# Designing a nanobody against a Bacteroidales DUF4625 protein

The target is a DUF4625 domain-containing protein from Bacteroidales.

Target sequence: MLVSCDKDEKADVTKPEIKLNAPKEGAVLKIGDKHGVHFDMDLSDDVMLKSYLIEIHSNFDNHTHTKSGDGTVAFSFKKSYDVSGKKNAHIHHHDIQIPENATPGKYHLMVYCTDAAGNEQRIPERNIVLSKDAPDHDGHHHEH

Starting nanobody, numbered sequentially along the chain: EVQLVESGGGLVQAGGSLRLSCVASGITSNIDFMAWYRQPPGNERDWVATITPEIDFFADSVKGRFTVSRDNAKNTLYLQMNSLEPEDTATYYCWDIKNNIWGQGTLVTVSS

Structure prediction before any mutation:
């Protein structure tokens, strides 16, 4: 009886792997860049991938490094993407658009990845900065 | 071409302080968008600080102990490191974000 329980369903409990290549920890992203944020990531699962989620939200500390009431809105982003049918996926896009009215300052970027069995992996929160005066190369790293 | 040269590293006892310099040179050099990274022996580069015209911010492991300052006339960025611990032992690099240029690094060794 108990020996048959060793035939568990462990194939369903392995989390996918995430390697977020860009944006880098501490990256500066330009507010209002029409080309979007350079996003580069590798995903893998031992069985089958399903989806990933990108989430960005503000991380303003108690210090008022950015002026409140200046007509800006704290930027937020949350979007899921389909990678079903793959064991490995290389993600490269500029889908994240930071509008011109985004509040400058510190933000967290999160990525979650879910496999077909429902196991979920996430990265540690990635620190990024939104800036109006950032150089364009963050989204235009001559990657042709 | 932009070049970055870090200096000011050395051997210091735990609890001590060091000030690192990063001198930027070249026709298009500036220090508006810079970062400090460090590479502990046998490890990957770790983020230390990001510096912009609007704000400066630091990795949690160094917050409250490290600060930055600029001398725009000398095109030099400084990293002031206080209350150093053995875990701060690393080669420290500055990074010009705009031009994607790294310095050669300066070694900091913190003895217990």
């Amino acid at each position: 009886m108990l020996v048959s329980c060793d035939k568990d369903e462990k194939a369903d409990v392995t989390k996918p792997e995430i390697k977020l290549n860009a944006p880098k920890e501490g990256a500066v992203l330009k507010i209002g860049d029409k080309h979007g944020v350079h996003f580069d990531m590798d995903l893998s699962d031992d069985v089958m991938l399903k989806s990933y989620l990108i989430e960005i939200h503000s991380n303003f500390d108690n210090h008022t490094h950015t002026k409140s009431g200046d007509g800006t809105v704290a930027f937020s982003f949350k979007k899921s993407y389909d990678v079903s049918g793959k064991k490995n996926a290389h993600i490269h896009h500029h889908d994240i658009q930071i509008p011109e009215n985004a509040t400058p300052g510190k933000y967290h970027l999160m990525v979650y990845c879910t496999d077909a069995a429902g196991n979920e992996q996430r990265i540690p929160e990635r620190n990024i900065v939104l800036s109006k005066d950032a150089p364009d190369h963050d989204g235009h790293h001559h990657e042709h | 071409e932009v070049q970055l040269v870090e200096s000011g590293g050395g051997l210091v006892q735990a609890g001590g302080s060091l000030r690192l310099s990063c001198v930027a040179s070249g026709i298009t050099s500036n220090i508006d968008f810079m970062a400090w990274y460090r590479q502990p022996p046998g490890n990957e580069r770790d983020w230390v600080a990001t510096i912009t015209p609007e704000i400066d911010f630091f990795a949690d492991s160094v917050k409250g102990r490290f600060t930055v300052s600029r001398d725009n006339a000398k095109n030099t960025l400084y990293l002031q490191m206080n209350s150093l611990e053995p875990e701060d032992t690393a080669t420290y690099y500055c990074w010009d974000i705009k031009n994607n240029i790294w310095g050669q690094g300066t070694l900091v060794t913190v003895s217990s």

All structures and outcomes here are computed by a structure prediction model, not measured, and real binding may differ.

## CDR2 and the target's strands

What does F58Y, which adds a hydroxyl to a ring in the binder's CDR2, do?

Prediction: The variant is expected to bind about as well as the starting design, which remains the template for further changes. Binder F58 has no consistent contact with the target, and the variant cannot be placed reliably, so the contacts say little about this result.

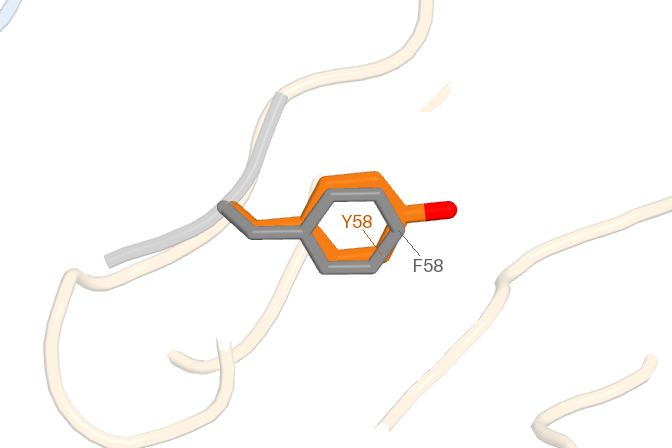
F58Y, with the old side chain in gray and the new one in orange; target residues, blue in close-ups, are too distant to be drawn here. In every panel, a dashed line is a polar contact in that particular model; a bond that most other predictions lack is treated as absent in the text.

How does F57W, a larger aromatic in CDR2, fare?

Prediction: It is expected to be a weaker binder and is dropped. Binder F57 rests against target K106, I128 and V129. The model finds no dependable pose with tryptophan, whose double ring may be too large for this patch.

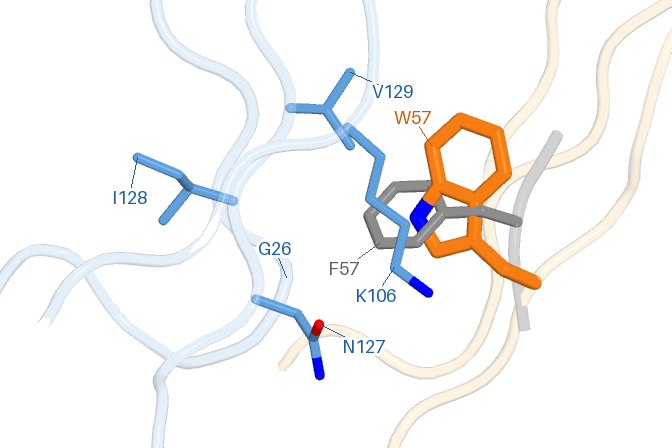
F57W with target G26, K106, N127, I128 and V129.

What happens when T50M lengthens a CDR2 side chain?

Prediction: A weaker binder is expected, so T50 stays. This binder threonine donates or accepts a hydrogen bond at the backbone of target G26, while the variant's pose is uncertain. A site so near the target's main chain may have little room for methionine.

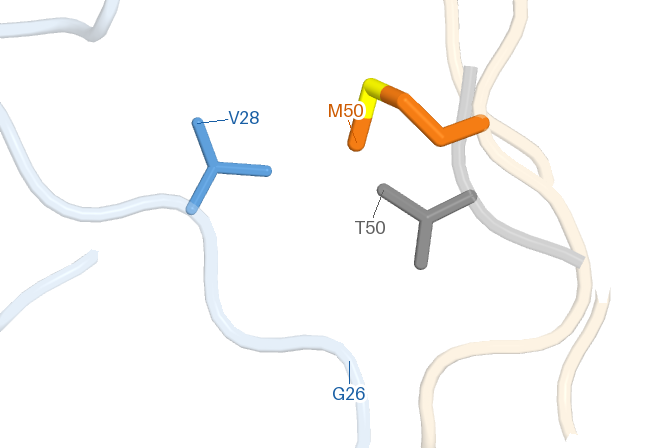
T50M with target G26 and V28.

What comes of placing a positive charge in CDR2 with F57K?

Prediction: The variant is expected to be a weaker binder, and the template stands. The change removes the ring that lies on target K106, I128 and V129. No reliable pose emerges, but lysine plausibly covers this surface poorly and may be repelled by target K106.

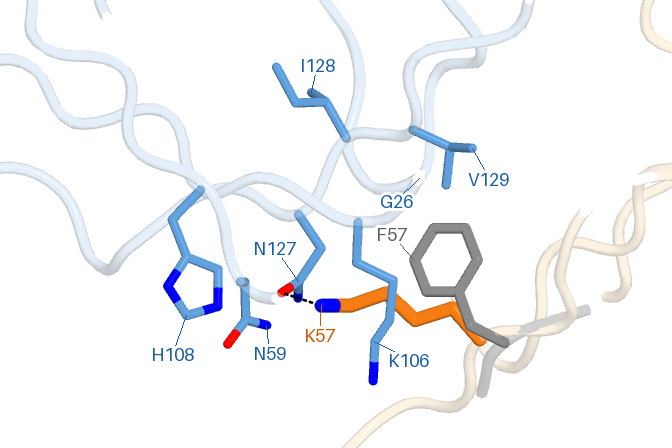
F57K with target residues including K106, I128 and V129.

## CDR3 and the target's C-terminal stretch

How does K98L, exchanging a charged CDR3 residue for a hydrophobic one, affect binding?

Prediction: The expected result is a weaker binder, so the change is discarded. Binder K98 leans on target P135, a contact that lysine's long hydrocarbon stem can make well. Leucine is shorter and branched and may not reproduce that fit, though the modelled complex is too uncertain to tell.

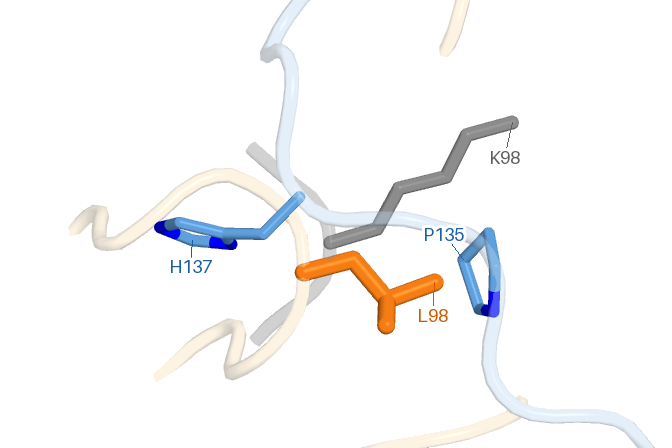
K98L with target P135 and H137.

What does an acidic side chain in CDR3, N100E, do?

Prediction: This variant is expected to be a stronger binder and becomes the template. Binder N100 has no regular partner, whereas E100 forms a hydrogen bond with target H137. Glutamate is one carbon longer, and its carboxylate is a good acceptor for a histidine NH, so both reach and chemistry may help.

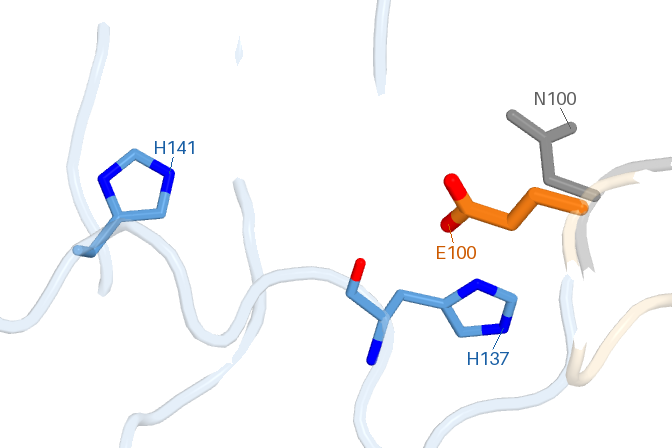
N100E with target H137 and H141.

## Around target K106, P135 and G26

What follows from F57Y, which gives this CDR2 ring a hydroxyl?

Prediction: A stronger binder is expected, and F57Y joins N100E in the template. The ring keeps target K106 and V129 as neighbours and trades N127 for G105. Elsewhere, binder framework residue D60 gains a salt bridge to target K106, while binder T50 loses its hydrogen bond to target G26. Unlike tryptophan or lysine, tyrosine preserves the shape of the original ring, and its polar tip may suit the exposed backbone around a glycine.

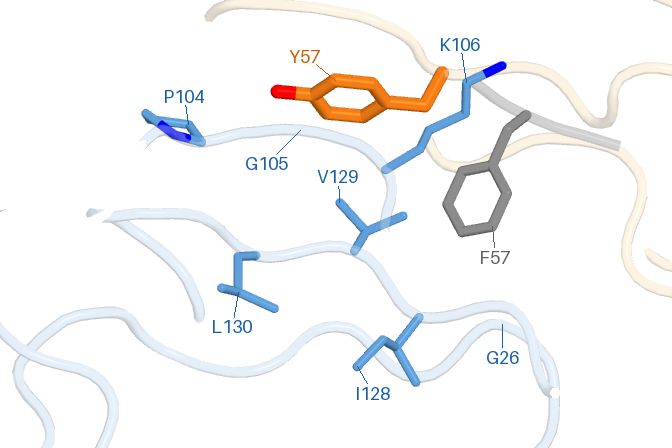
F57Y with target residues including G105, K106 and V129.

How does the CDR3 pair I97E/E100D fare?

Prediction: It is expected to be a much weaker binder, and neither change is kept. Binder E97 retains the contact that I97 has with target P135, and also touches and hydrogen-bonds to target H137. The shorter D100 gives up H137 and only grazes target K24. Binder F33 gains contact with target V28, and binder K63 is no longer near the like charge of target K106. These contacts do not readily explain so large a loss, and this variant alone cannot separate the two changes.

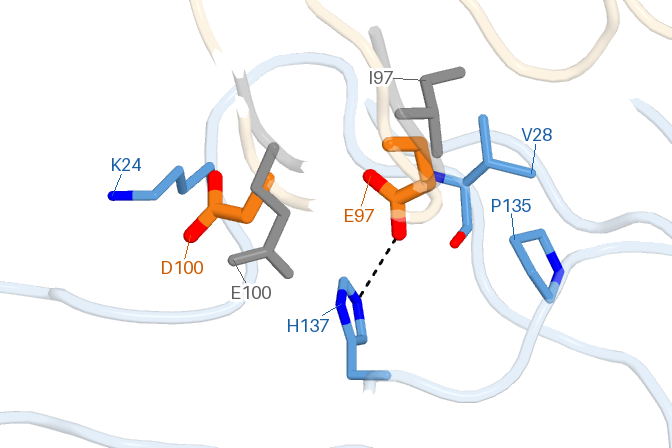
I97E/E100D with target K24, V28, P135 and H137.

What is the effect of T50I, which keeps a branched side chain in CDR2 but removes its hydroxyl?

Prediction: The variant is expected to be a far weaker binder and is set aside. In the template, binder T50 only brushes target G26, V28 and V129. Isoleucine yields no trustworthy pose. Because the hydrogen bond to target G26 is already absent, added bulk is a likelier cause than the loss of that bond.

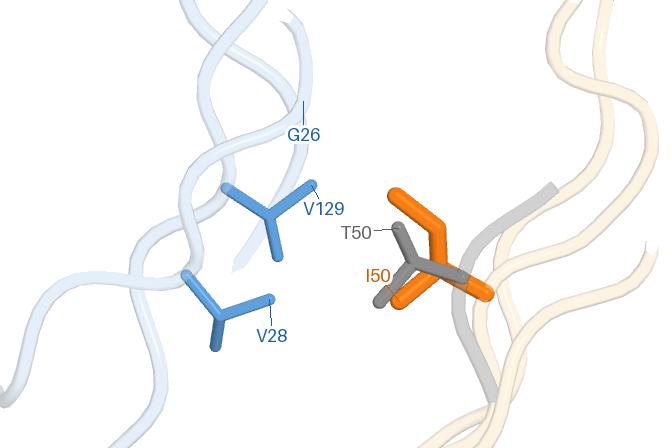
T50I with target G26, V28 and V129.

And T50H, with a polar ring at the same position?

Prediction: A far weaker binder is again expected, and T50 remains. Histidine can form hydrogen bonds, yet this variant also lacks a reliable pose. Methionine, isoleucine and histidine differ in chemistry but are all larger than threonine, which suggests that space near target G26 is limited.

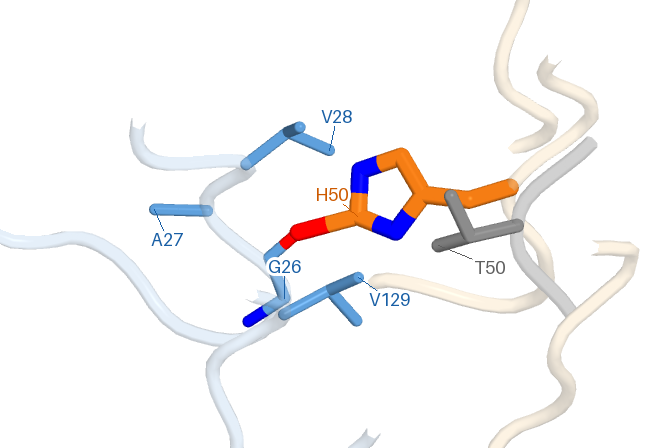
T50H with target G26, A27, V28 and V129.

## CDR1, CDR2 and the loop around target D133

What happens when F33S puts a small polar residue in CDR1?

Prediction: This is expected to be a much weaker binder, so the template keeps F33. That ring lies against target D133 and A134. The serine variant's placement is unclear, but such a short side chain probably leaves the loop's surface uncovered.

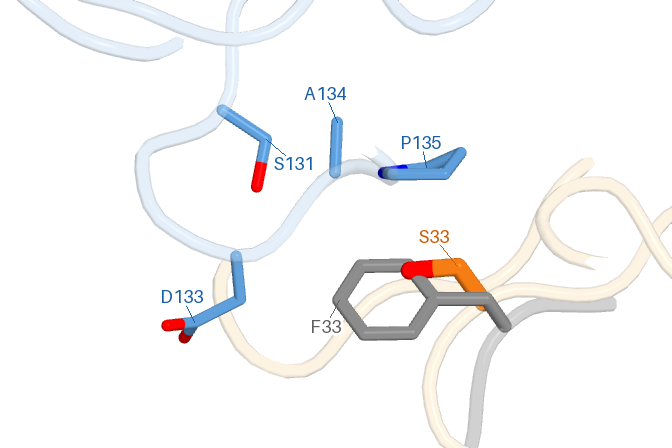
F33S with target S131, D133, A134 and P135.

What do the neighbouring CDR2 changes T52V/P53K do together?

Prediction: The variant is expected to be a stronger binder, and both changes enter the template. Binder T52 makes only glancing contact with target S131, and P53 has no stable partner. Afterwards, V52 and K53 both sit against target D133, with K53 forming a salt bridge to it. Pairing with that negative charge is an appealing explanation, but valine's packing or the removal of a rigid proline could also contribute, and neither change is tested alone.

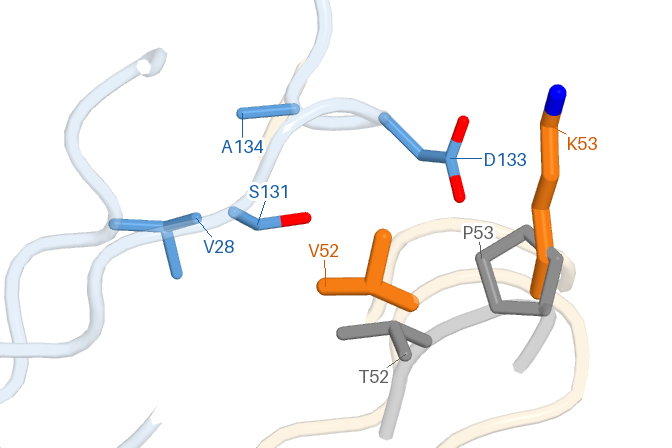
T52V/P53K with target V28, S131, D133 and A134.

## The centre and rim of the binding face

How does Y57S/F58Y, in CDR2, compare with the template?

Prediction: It is expected to be a weaker binder and is not carried forward. Binder Y57 covers target G105, K106 and V129, whereas serine keeps only K106. The backbone hydrogen bond from binder F58 to target K106 disappears, and Y58 just skims target N127.

The whole nanobody shifts. Its V52 meets target V28 and its I55 meets target P104 and G105, but framework Y37 loses its hydrogen bond and packing with target E25, and framework W47 leaves target K106. Since F58Y alone makes little difference in the starting design, losing the ring at 57 is the likelier cause.

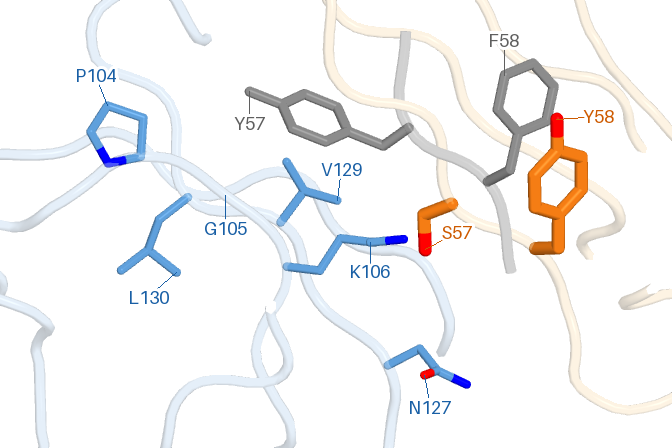
Y57S/F58Y with target residues including G105, K106, N127 and V129.

What does removing a CDR1 side chain with T28G do?

Prediction: Binding is expected to be essentially unchanged, and the template keeps T28. Neither threonine nor glycine at this binder position engages the target consistently, as fits a site outside the interface.

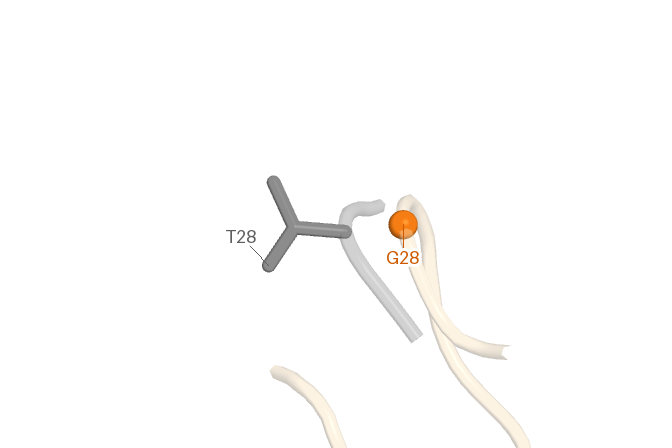
T28G, with no target residue near enough to be drawn.

What does E100D, in CDR3, do on its own?

Prediction: A much weaker binder is expected, so E100 stays. In this template the glutamate touches target H137 only lightly, and aspartate makes no lasting contact. The charge is the same, which points to side-chain length, although so faint a contact does not explain the size of the loss. E100D may therefore account for much of the I97E/E100D result.

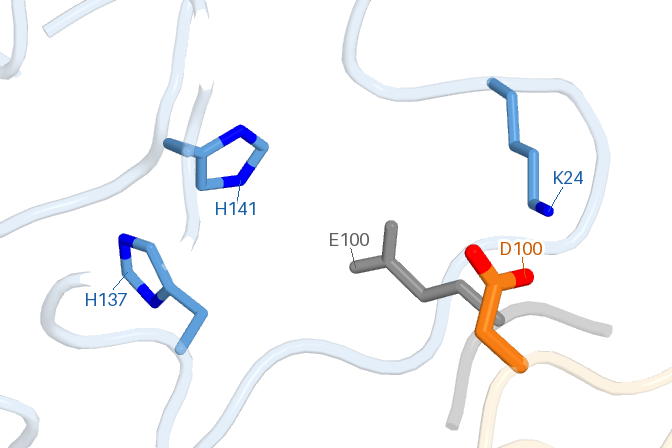
E100D with target K24, H137 and H141.

How does F33M, a flexible hydrophobic residue in CDR1, fare?

Prediction: The variant is expected to be a comparable binder, and the template is left as it is. Binder F33 now rests on target P135. Methionine reaches both target A134 and P135, while binder K98 loses its contact with P135. Set beside F33S, this suggests that the position needs nonpolar bulk more than an aromatic ring.

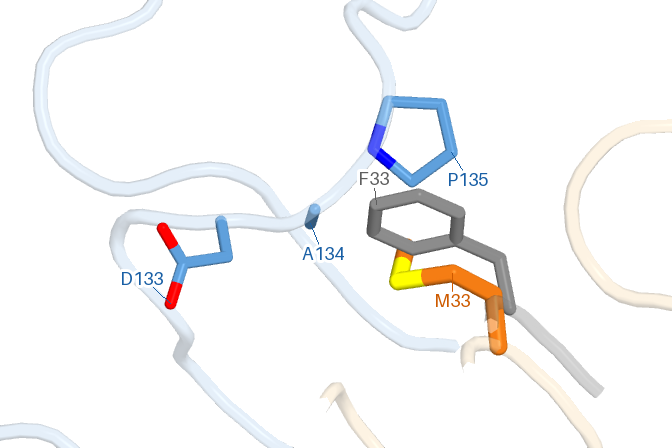
F33M with target D133, A134 and P135.

What results from V52F/A59P, which brings a phenyl ring and a proline into CDR2?

Prediction: It is expected to be a far weaker binder, and both changes are dropped. In the template, binder V52 fits against target D133 and binder A59 lightly touches target K106. The variant has no convincing pose. Phenylalanine could crowd the target loop, or proline could distort the backbone next to binder F58, and the two effects cannot be told apart.

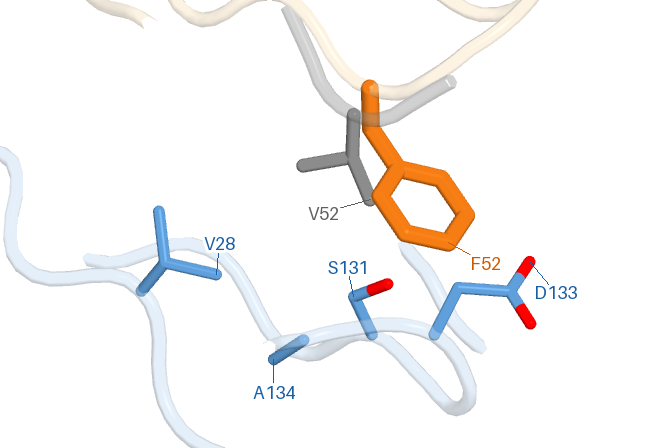
V52F, with the variant laid onto the earlier design's pose, beside target V28, S131, D133 and A134.

What about F58E/E100D, changing CDR2 and CDR3 together?

Prediction: The expected result is a much weaker binder, leaving the template unchanged. Binder position 58 loses its backbone hydrogen bond to target K106, and neither E58 nor D100 holds a steady contact. Binder V52 gains target V28, and binder D60 is no longer near the like charge of target D61, apparently without compensating. E100D alone causes a large predicted loss, so the part played by F58E is unknown.

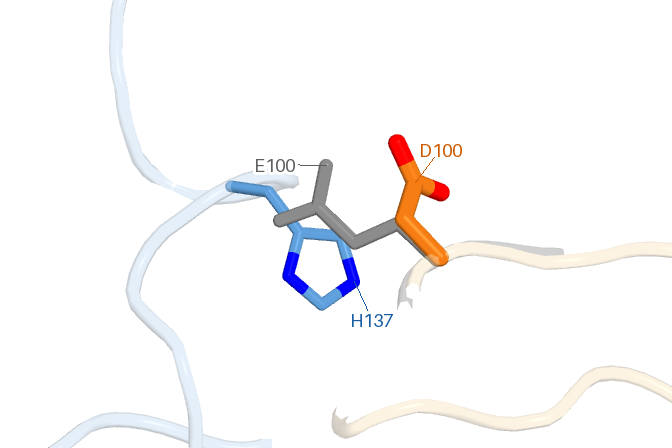
E100D, with the old binder laid onto the new pose, beside target H137.

## The whole interface

The best design carries T52V/P53K/F57Y/N100E. It is expected to be a much stronger binder than the starting nanobody, and its interface is modelled with confidence.

Final sequence: EVQLVESGGGLVQAGGSLRLSCVASGITSNIDFMAWYRQPPGNERDWVATIVKEIDYFADSVKGRFTVSRDNAKNTLYLQMNSLEPEDTATYYCWDIKNEIWGQGTLVTVSS

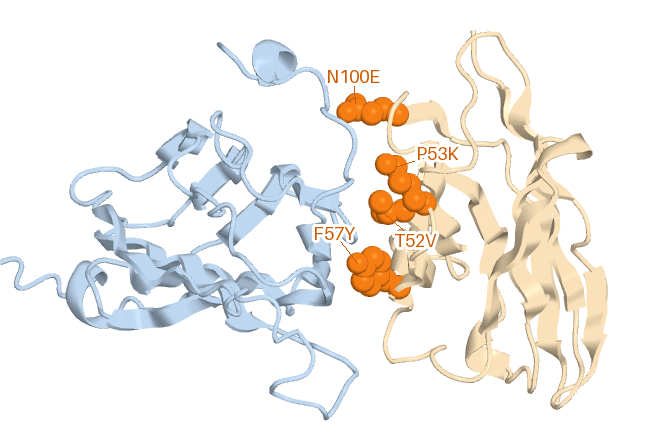
The final complex, with the target in pale blue, the binder in pale orange and the side chains that differ from the start as orange spheres.

On the target's strands, the predictions favor a single aromatic ring at binder position 57, preferably tyrosine, over target G105, K106 and V129. Target K106 also takes a hydrogen bond from the backbone of binder F58 and a salt bridge from binder D60. The framework supplies further contacts, though no variant tests them directly: binder W47 spans target E25, G26, K106, N127 and V129, binder Y37 hydrogen-bonds to the backbone of target E25, and binder K63 pairs with target D61.

Along the target's C-terminal stretch, they favor binder V52 and K53 together against target D133, and a large nonpolar residue at binder position 33, either phenylalanine or methionine. In the final design, binder F33, I97 and K98 gather around target P135. Glutamate is preferred to asparagine or aspartate at binder position 100, even though its final contact with target H137 is slight.

In the binder, the predictions argue against enlarging T50, putting tryptophan or lysine at 57, shrinking F33 to serine, replacing K98 with leucine and shortening E100 to aspartate. Y57S/F58Y and V52F/A59P are disfavored as pairs.